The site on this target, a helix-turn-helix transcriptional regulator from an unclassified Leisingera, posed a mixed chemical problem. Small and aliphatic side chains on neighbouring helices lay beside a polar loop with exposed backbone and adjacent, opposite charges. An antibody Fv had to cover the greasy surface while offering partners to the polar groups it shielded from water.

Target sequence: MQTGDLAALSGRSVPTFNREFRRIFGASPAQWRKQRKLDQAKGLLENTREAVTGIGLAVGYDSTSHFISAFKKQFGMTPGQFRAAIAAADP

Starting Fv: VH: QVQLVQSGAEVKKPGESVKVSCKASGYTSNNYFMHWVRQAPGQGLEWMGWIFLNNGVTQYNEKFKGRVTITADKSTSTAYMELSSLRSEDTAVYYCARADYDLGYWGQGTTVTVSS VL: DIQMTQSPSSLSASVGDRVTITCKASQNVGSDVAWYQQKPGKAPKLLISSYNKLQSGVPSRFSGSGSGTDFTLTISSLQPEDFATYFCQQSDDYPYTFGQGTKVEIK

All structures and binding effects here were computed rather than measured, and could be mistaken. Numbering runs sequentially along each chain; binder residues carry VH or VL, and unprefixed residues are the target's.

At the start, VH F33, W50, F52 and V57 covered the helical patch of L44, G54, L57 and A58. VH H35 and VL Y96 hydrogen-bonded to E50 in the loop, and VL D32 formed a salt bridge with R49. Each variant was compared with the template, the best design up to that point.

## Variant 1: VH F52I and VL Y96F

These substitutions were predicted to weaken binding greatly. VH F52 had rested against L44 and A58, while VL Y96 had hydrogen-bonded to E50 and the A51 backbone. The variant lost a flat ring at the first position and a hydroxyl at the second. It yielded no reliable complex, and the cost could not be divided between them.

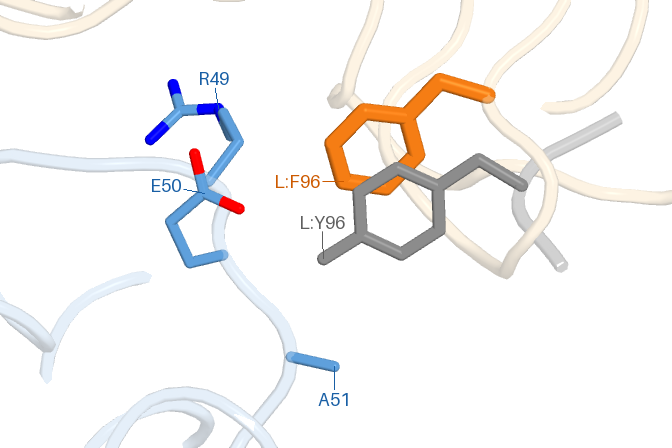
VL Y96F near R49, E50 and A51, with the old side chain gray, the new one orange and target residues blue. Dashes in these pictures mark polar contacts in a single prediction; the discussion ignores those that don't recur across predictions.

## Variant 2: VH F33S

VH F33S likely made the Fv a far looser binder. This CDR-H1 ring had lain against L44, E50 and A58, bridging helices and loop. With serine, no dependable binding mode emerged, presumably because such a small, polar side chain left the hydrophobic surface uncovered.

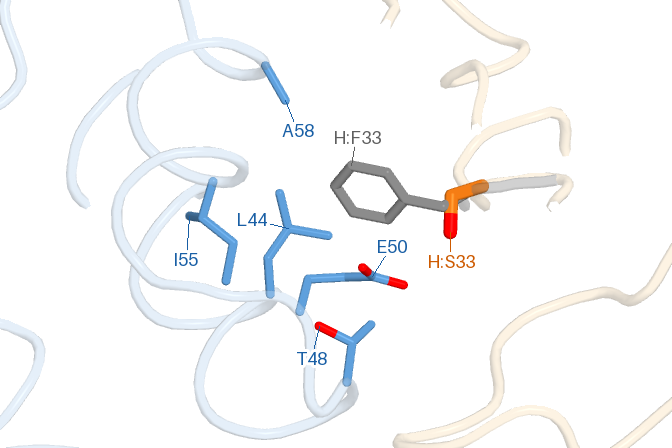
VH F33S, with the variant laid onto the earlier pose, beside L44, E50, I55 and A58.

## Variant 3: VH N31V, VL Y94V and VL Y96W

Against the template, this variant was expected to bind far more weakly. Valine could not reproduce the hydrogen bond from VH N31 to Q40, and offered less surface than VL Y94 had laid over A51 and G54. Tryptophan added bulk where VL Y96 had met E50. Any of these could have contributed, and the Fv could not be placed with certainty.

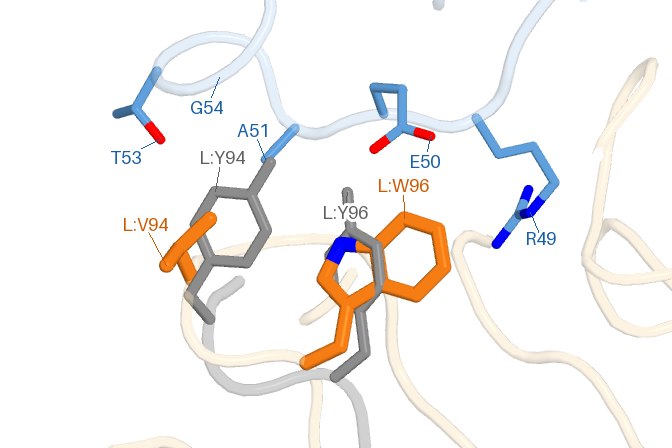
VL Y96W and Y94V near E50, A51, T53 and G54.

## Variant 4: VH F52H

For VH F52H, the computed verdict was a severely impaired binder. No trustworthy complex replaced the one in which this CDR-H2 phenylalanine had covered L44 and A58. Histidine kept a flat ring but was smaller and more polar, suggesting that aromatic character alone was insufficient on this patch.

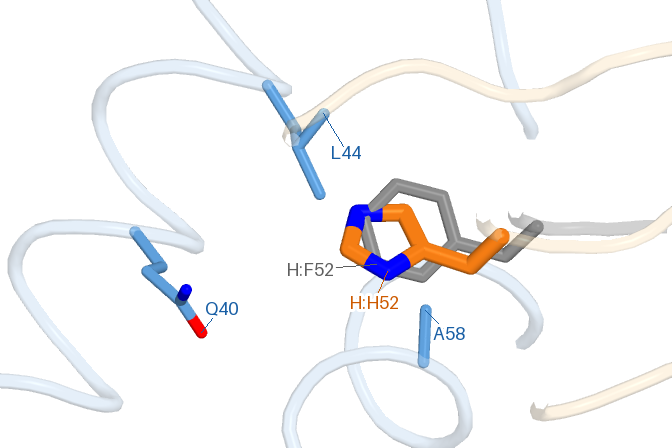
VH F52H beside Q40, L44 and A58.

## Variant 5: VH N55K and D102E

This variant showed essentially unchanged predicted binding. VH K55 touched V59 and bonded to its backbone, replacing the asparagine's bond to the A58 backbone, and VH N54 gained a bond to Q40. Meanwhile, VH E102 did not keep the aspartate's contact with R49, which also lost its links to VH Y101 and VL D32. Gains and losses may have cancelled, and the template stayed.

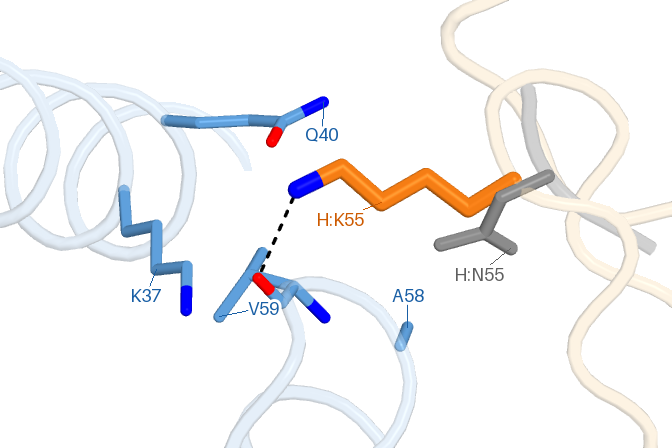
VH N55K near K37, Q40, A58 and V59.

## Variant 6: VH Y101L

In CDR-H3, VH Y101L was predicted to leave binding about as it was. Tyrosine had leaned against N47 and R49, with main-chain hydrogen bonds to both. Leucine retained the contact with N47 and the main-chain bond to R49, which apparently sufficed without a ring. The substitution was not kept.

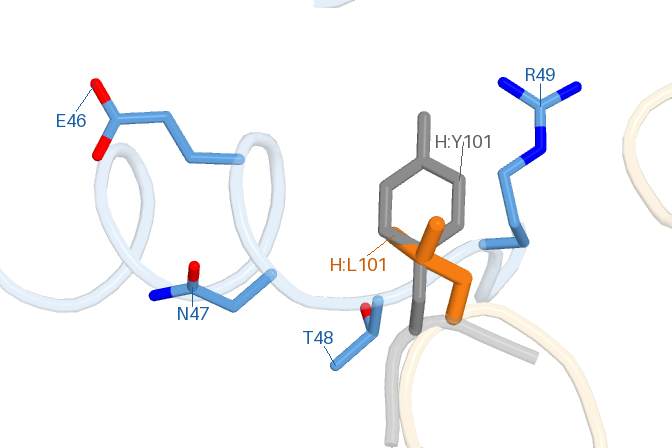
VH Y101L beside E46, N47, T48 and R49.

## Variant 7: VL S91H

VL S91H likely made a tighter binder. Histidine in CDR-L3 preserved the serine's hydrogen bond to the R49 backbone and also nestled against that residue. R49 lost its salt bridge to VL D32 and its contact with VH D102, so the snugger fit seemed to outweigh that charge pairing. This variant became the template.

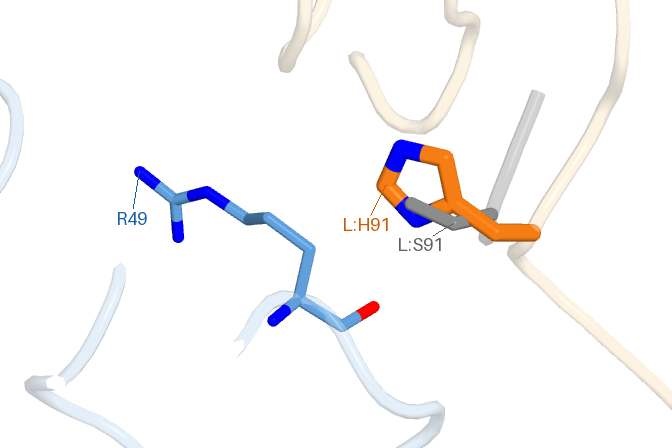
VL S91H beside R49.

## Variant 8: VH F52I, VH A99G and VL Y94N

Here the variant was modelled as binding much more weakly than the new template. VH F52 had covered Q40, L44 and A58, VL Y94 had covered A51 and G54, and VH A99 had only grazed E50. Every replacement was smaller, and no credible complex emerged. Losing the rings was a plausible cause, although no substitution was isolated.

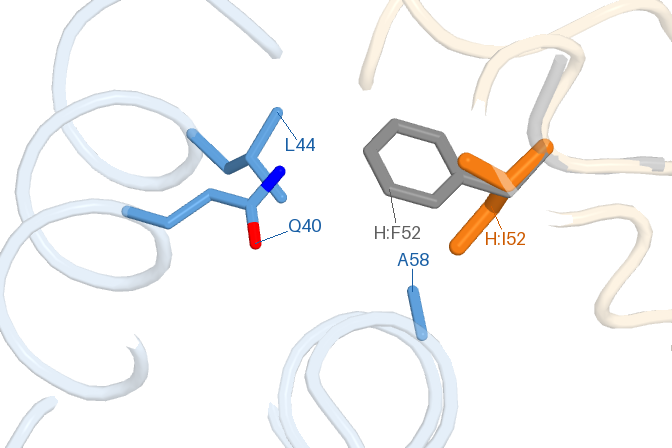
VH F52I, with the variant laid onto the earlier pose, near Q40, L44 and A58.

## Variant 9: VH Y101Q and VL Y94R

The predicted verdict on this pair was a heavily impaired binder. VH Y101 had lain against N47 and bonded to its backbone, while VL Y94 had covered A51 and G54. Flexible, polar side chains replaced both rings, and the binding mode became uncertain. Arginine seemed ill suited to that small, uncharged surface, but the earlier tolerance of leucine at VH 101 did not clear glutamine.

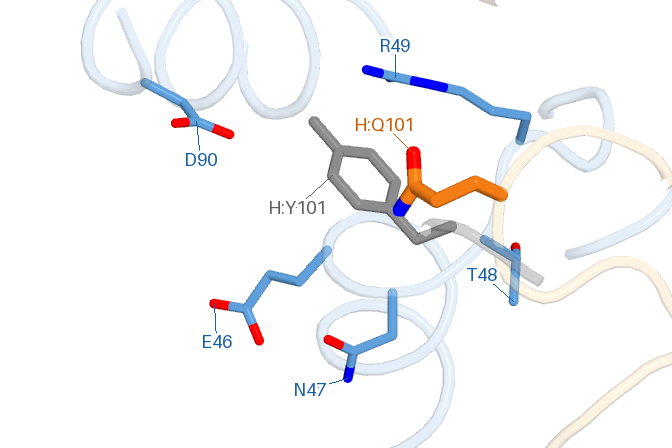
VH Y101Q near N47, T48, R49 and D90.

## Variant 10: VH N31D

The VH N31D variant showed much the same computed binding. Aspartate hydrogen-bonded to Q40 as asparagine had, consistent with the glutamine amide donating to either. The added charge brought no evident benefit and was not retained.

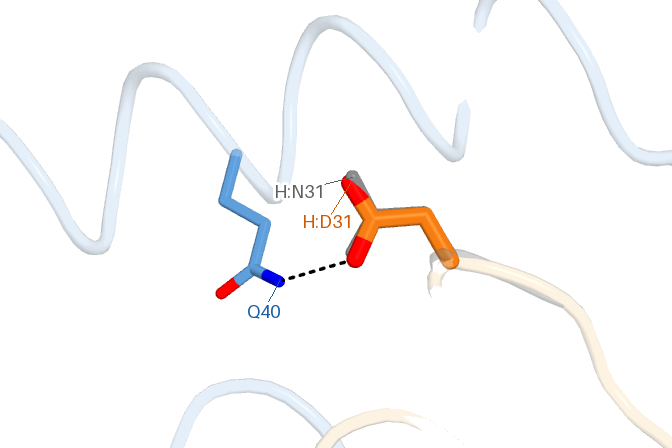
VH N31D beside Q40.

## Variant 11: VH F33I, VH T58P and VL H91F

These substitutions were expected to weaken binding sharply. Isoleucine replaced the ring spanning L44, E50 and A58, while phenylalanine at VL 91 lacked the polar nitrogens that histidine had presented near R49. VH T58 had merely brushed L57, but proline could have distorted the CDR-H2 backbone. With no reliable complex, these explanations remained inseparable.

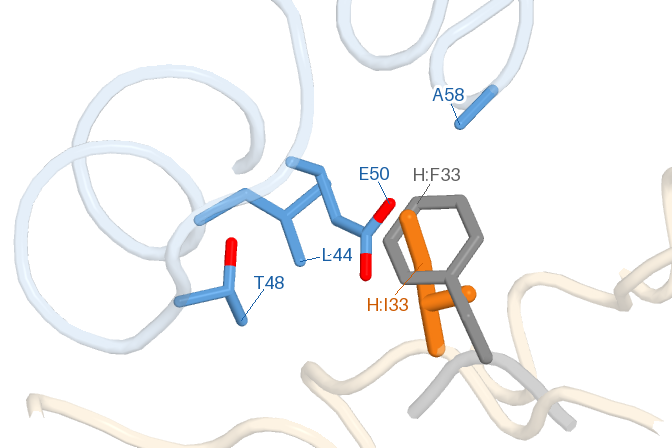
VH F33I near L44, T48, E50 and A58.

## Variant 12: VH A99D, VH D100Y and VL K53R

This combination likely tightened binding. In CDR-L2, VL K53 had by now only skimmed A87 and D90, whereas the longer arginine formed a salt bridge with D90. VH 99 shifted from slight contact with E50 to slight contact with N47, T48 and R49, and VH 100 stayed marginal at N47. Elsewhere, VH W50 gained a hydrogen bond to E50, and VL S49 settled against R49. The salt bridge was an attractive explanation, but unproven. All three substitutions entered the template.

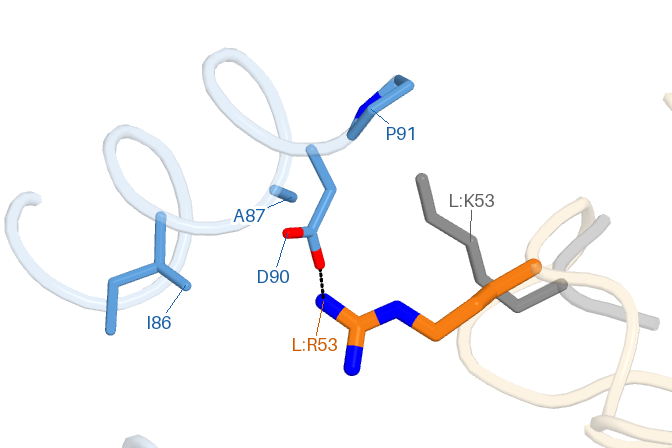
VL K53R near I86, A87, D90 and P91.

## Variant 13: VH F33K

Set against that template, VH F33K was predicted to bind far more weakly. The phenylalanine had been touching L44, T48, E50 and A58, and with lysine no convincing complex appeared. Despite the nearby glutamate, a flexible, charged chain apparently could not replace a broad hydrophobic face, echoing the serine result.

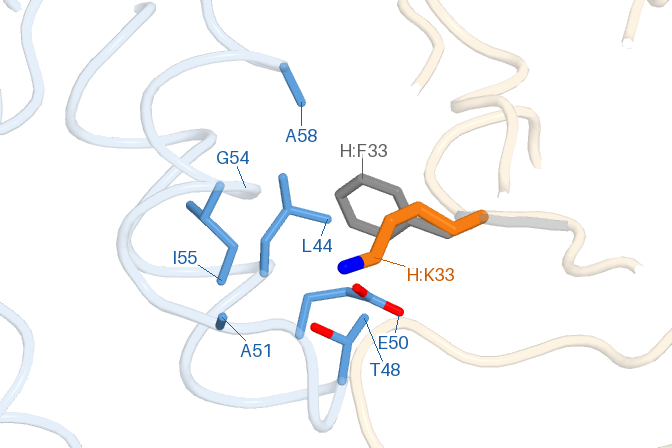
VH F33K, with the variant laid onto the earlier pose, among L44, T48, E50, I55 and A58.

## Variant 14: VH D102G and VL D92K

The modelled verdict on this pair was an improved binder. Neither position did much directly: VH 102 went from grazing N47 and R49 to grazing R49 alone, and VL 92 remained marginal at A51. However, VH F33 now reached I55, and VH D99 lay against T48 and bonded to the R49 backbone. Glycine may have let CDR-H3 settle closer, or removing negative charge may have helped. Both substitutions were carried forward.

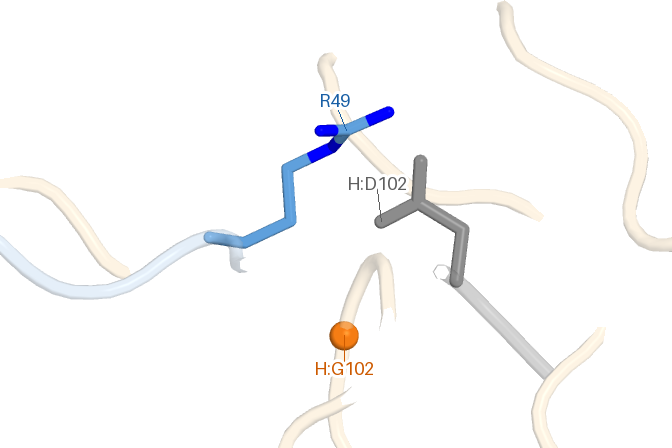
VH D102G beside R49, with the old binder laid onto the new pose.

## Variant 15: VL Y96S

The VL Y96S variant showed roughly unchanged predicted binding. Tyrosine had hydrogen-bonded to E50 and the A51 backbone, whereas serine made no persistent target contact. Perhaps the other partners of E50 sufficed in this template. The result cautioned against blaming lost VL Y96 bonds for variants 1 and 3. Tyrosine was retained.

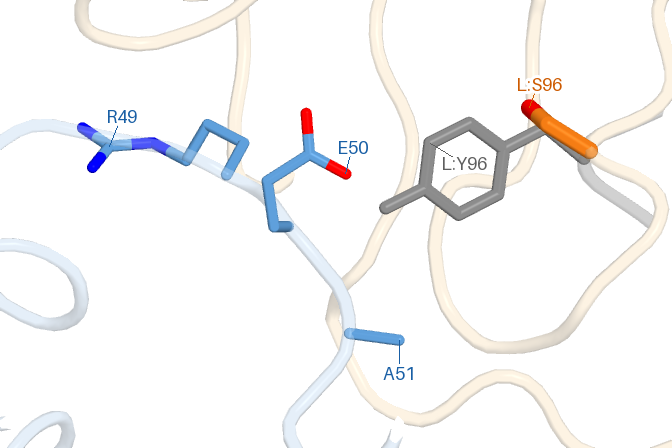
VL Y96S near R49, E50 and A51.

## Variant 16: VH D99A and VL H91N

This pair was computed to weaken binding. VH D99 had touched T48 and E50 and bonded to the backbone of R49 and E50, despite the like charge nearby. Alanine kept only the contact with E50. The bond from VH W50 to E50 disappeared, as did the hold of VL S49 on R49. Because VL N91 preserved the histidine's contacts, losing the aspartate seemed the likelier cause, though it was not tested alone. The template stood.

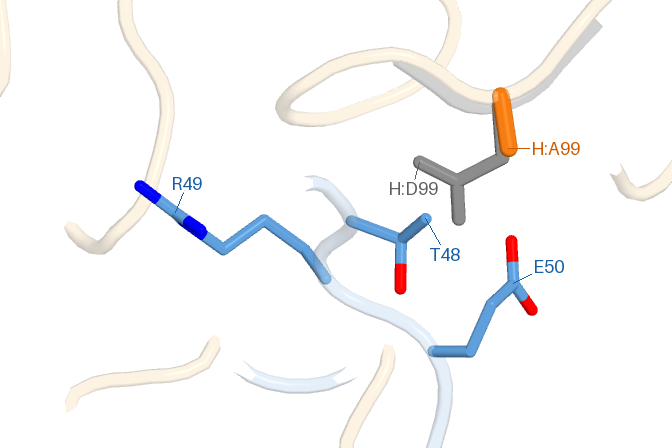
VH D99A beside T48, R49 and E50.

## The resulting design

The best design was variant 14, carrying VH A99D, D100Y and D102G with VL K53R, S91H and D92K. It was predicted to bind far better than the starting Fv, through a well-defined interface.

Final sequence: VH: QVQLVQSGAEVKKPGESVKVSCKASGYTSNNYFMHWVRQAPGQGLEWMGWIFLNNGVTQYNEKFKGRVTITADKSTSTAYMELSSLRSEDTAVYYCARDYYGLGYWGQGTTVTVSS VL: DIQMTQSPSSLSASVGDRVTITCKASQNVGSDVAWYQQKPGKAPKLLISSYNRLQSGVPSRFSGSGSGTDFTLTISSLQPEDFATYFCQQHKDYPYTFGQGTKVEIK

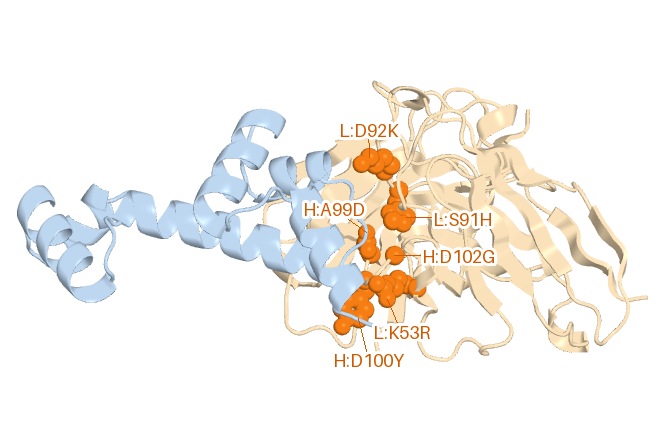
The whole final complex, with the target pale blue, the binder pale orange and side chains that differ from the start as orange spheres.

On the helical patch around L44 and A58, the predictions favored large hydrophobic rings at VH 33 and 52, flanked by VH W50 and V57. They also supported keeping VL Y94 over A51 and G54, although it was only ever changed in combination.

At the loop, they favored side chains that both fitted closely and hydrogen-bonded: histidine at VL 91 against R49, and probably aspartate at VH 99 along the backbone. VH H35, VH W50 and VL Y94 supplied partners for E50, while VL S49 and S50 served R49. Arginine at VL 53, ultimately bonded to the backbone of A87 and D90, belonged to a favorable combination, as did VH G102 and VL K92.

There was latitude for aspartate at VH 31, leucine at VH 101 and serine at VL 96. The clearest things to avoid, by these predictions, were small, polar or charged replacements for the phenylalanines covering the helices.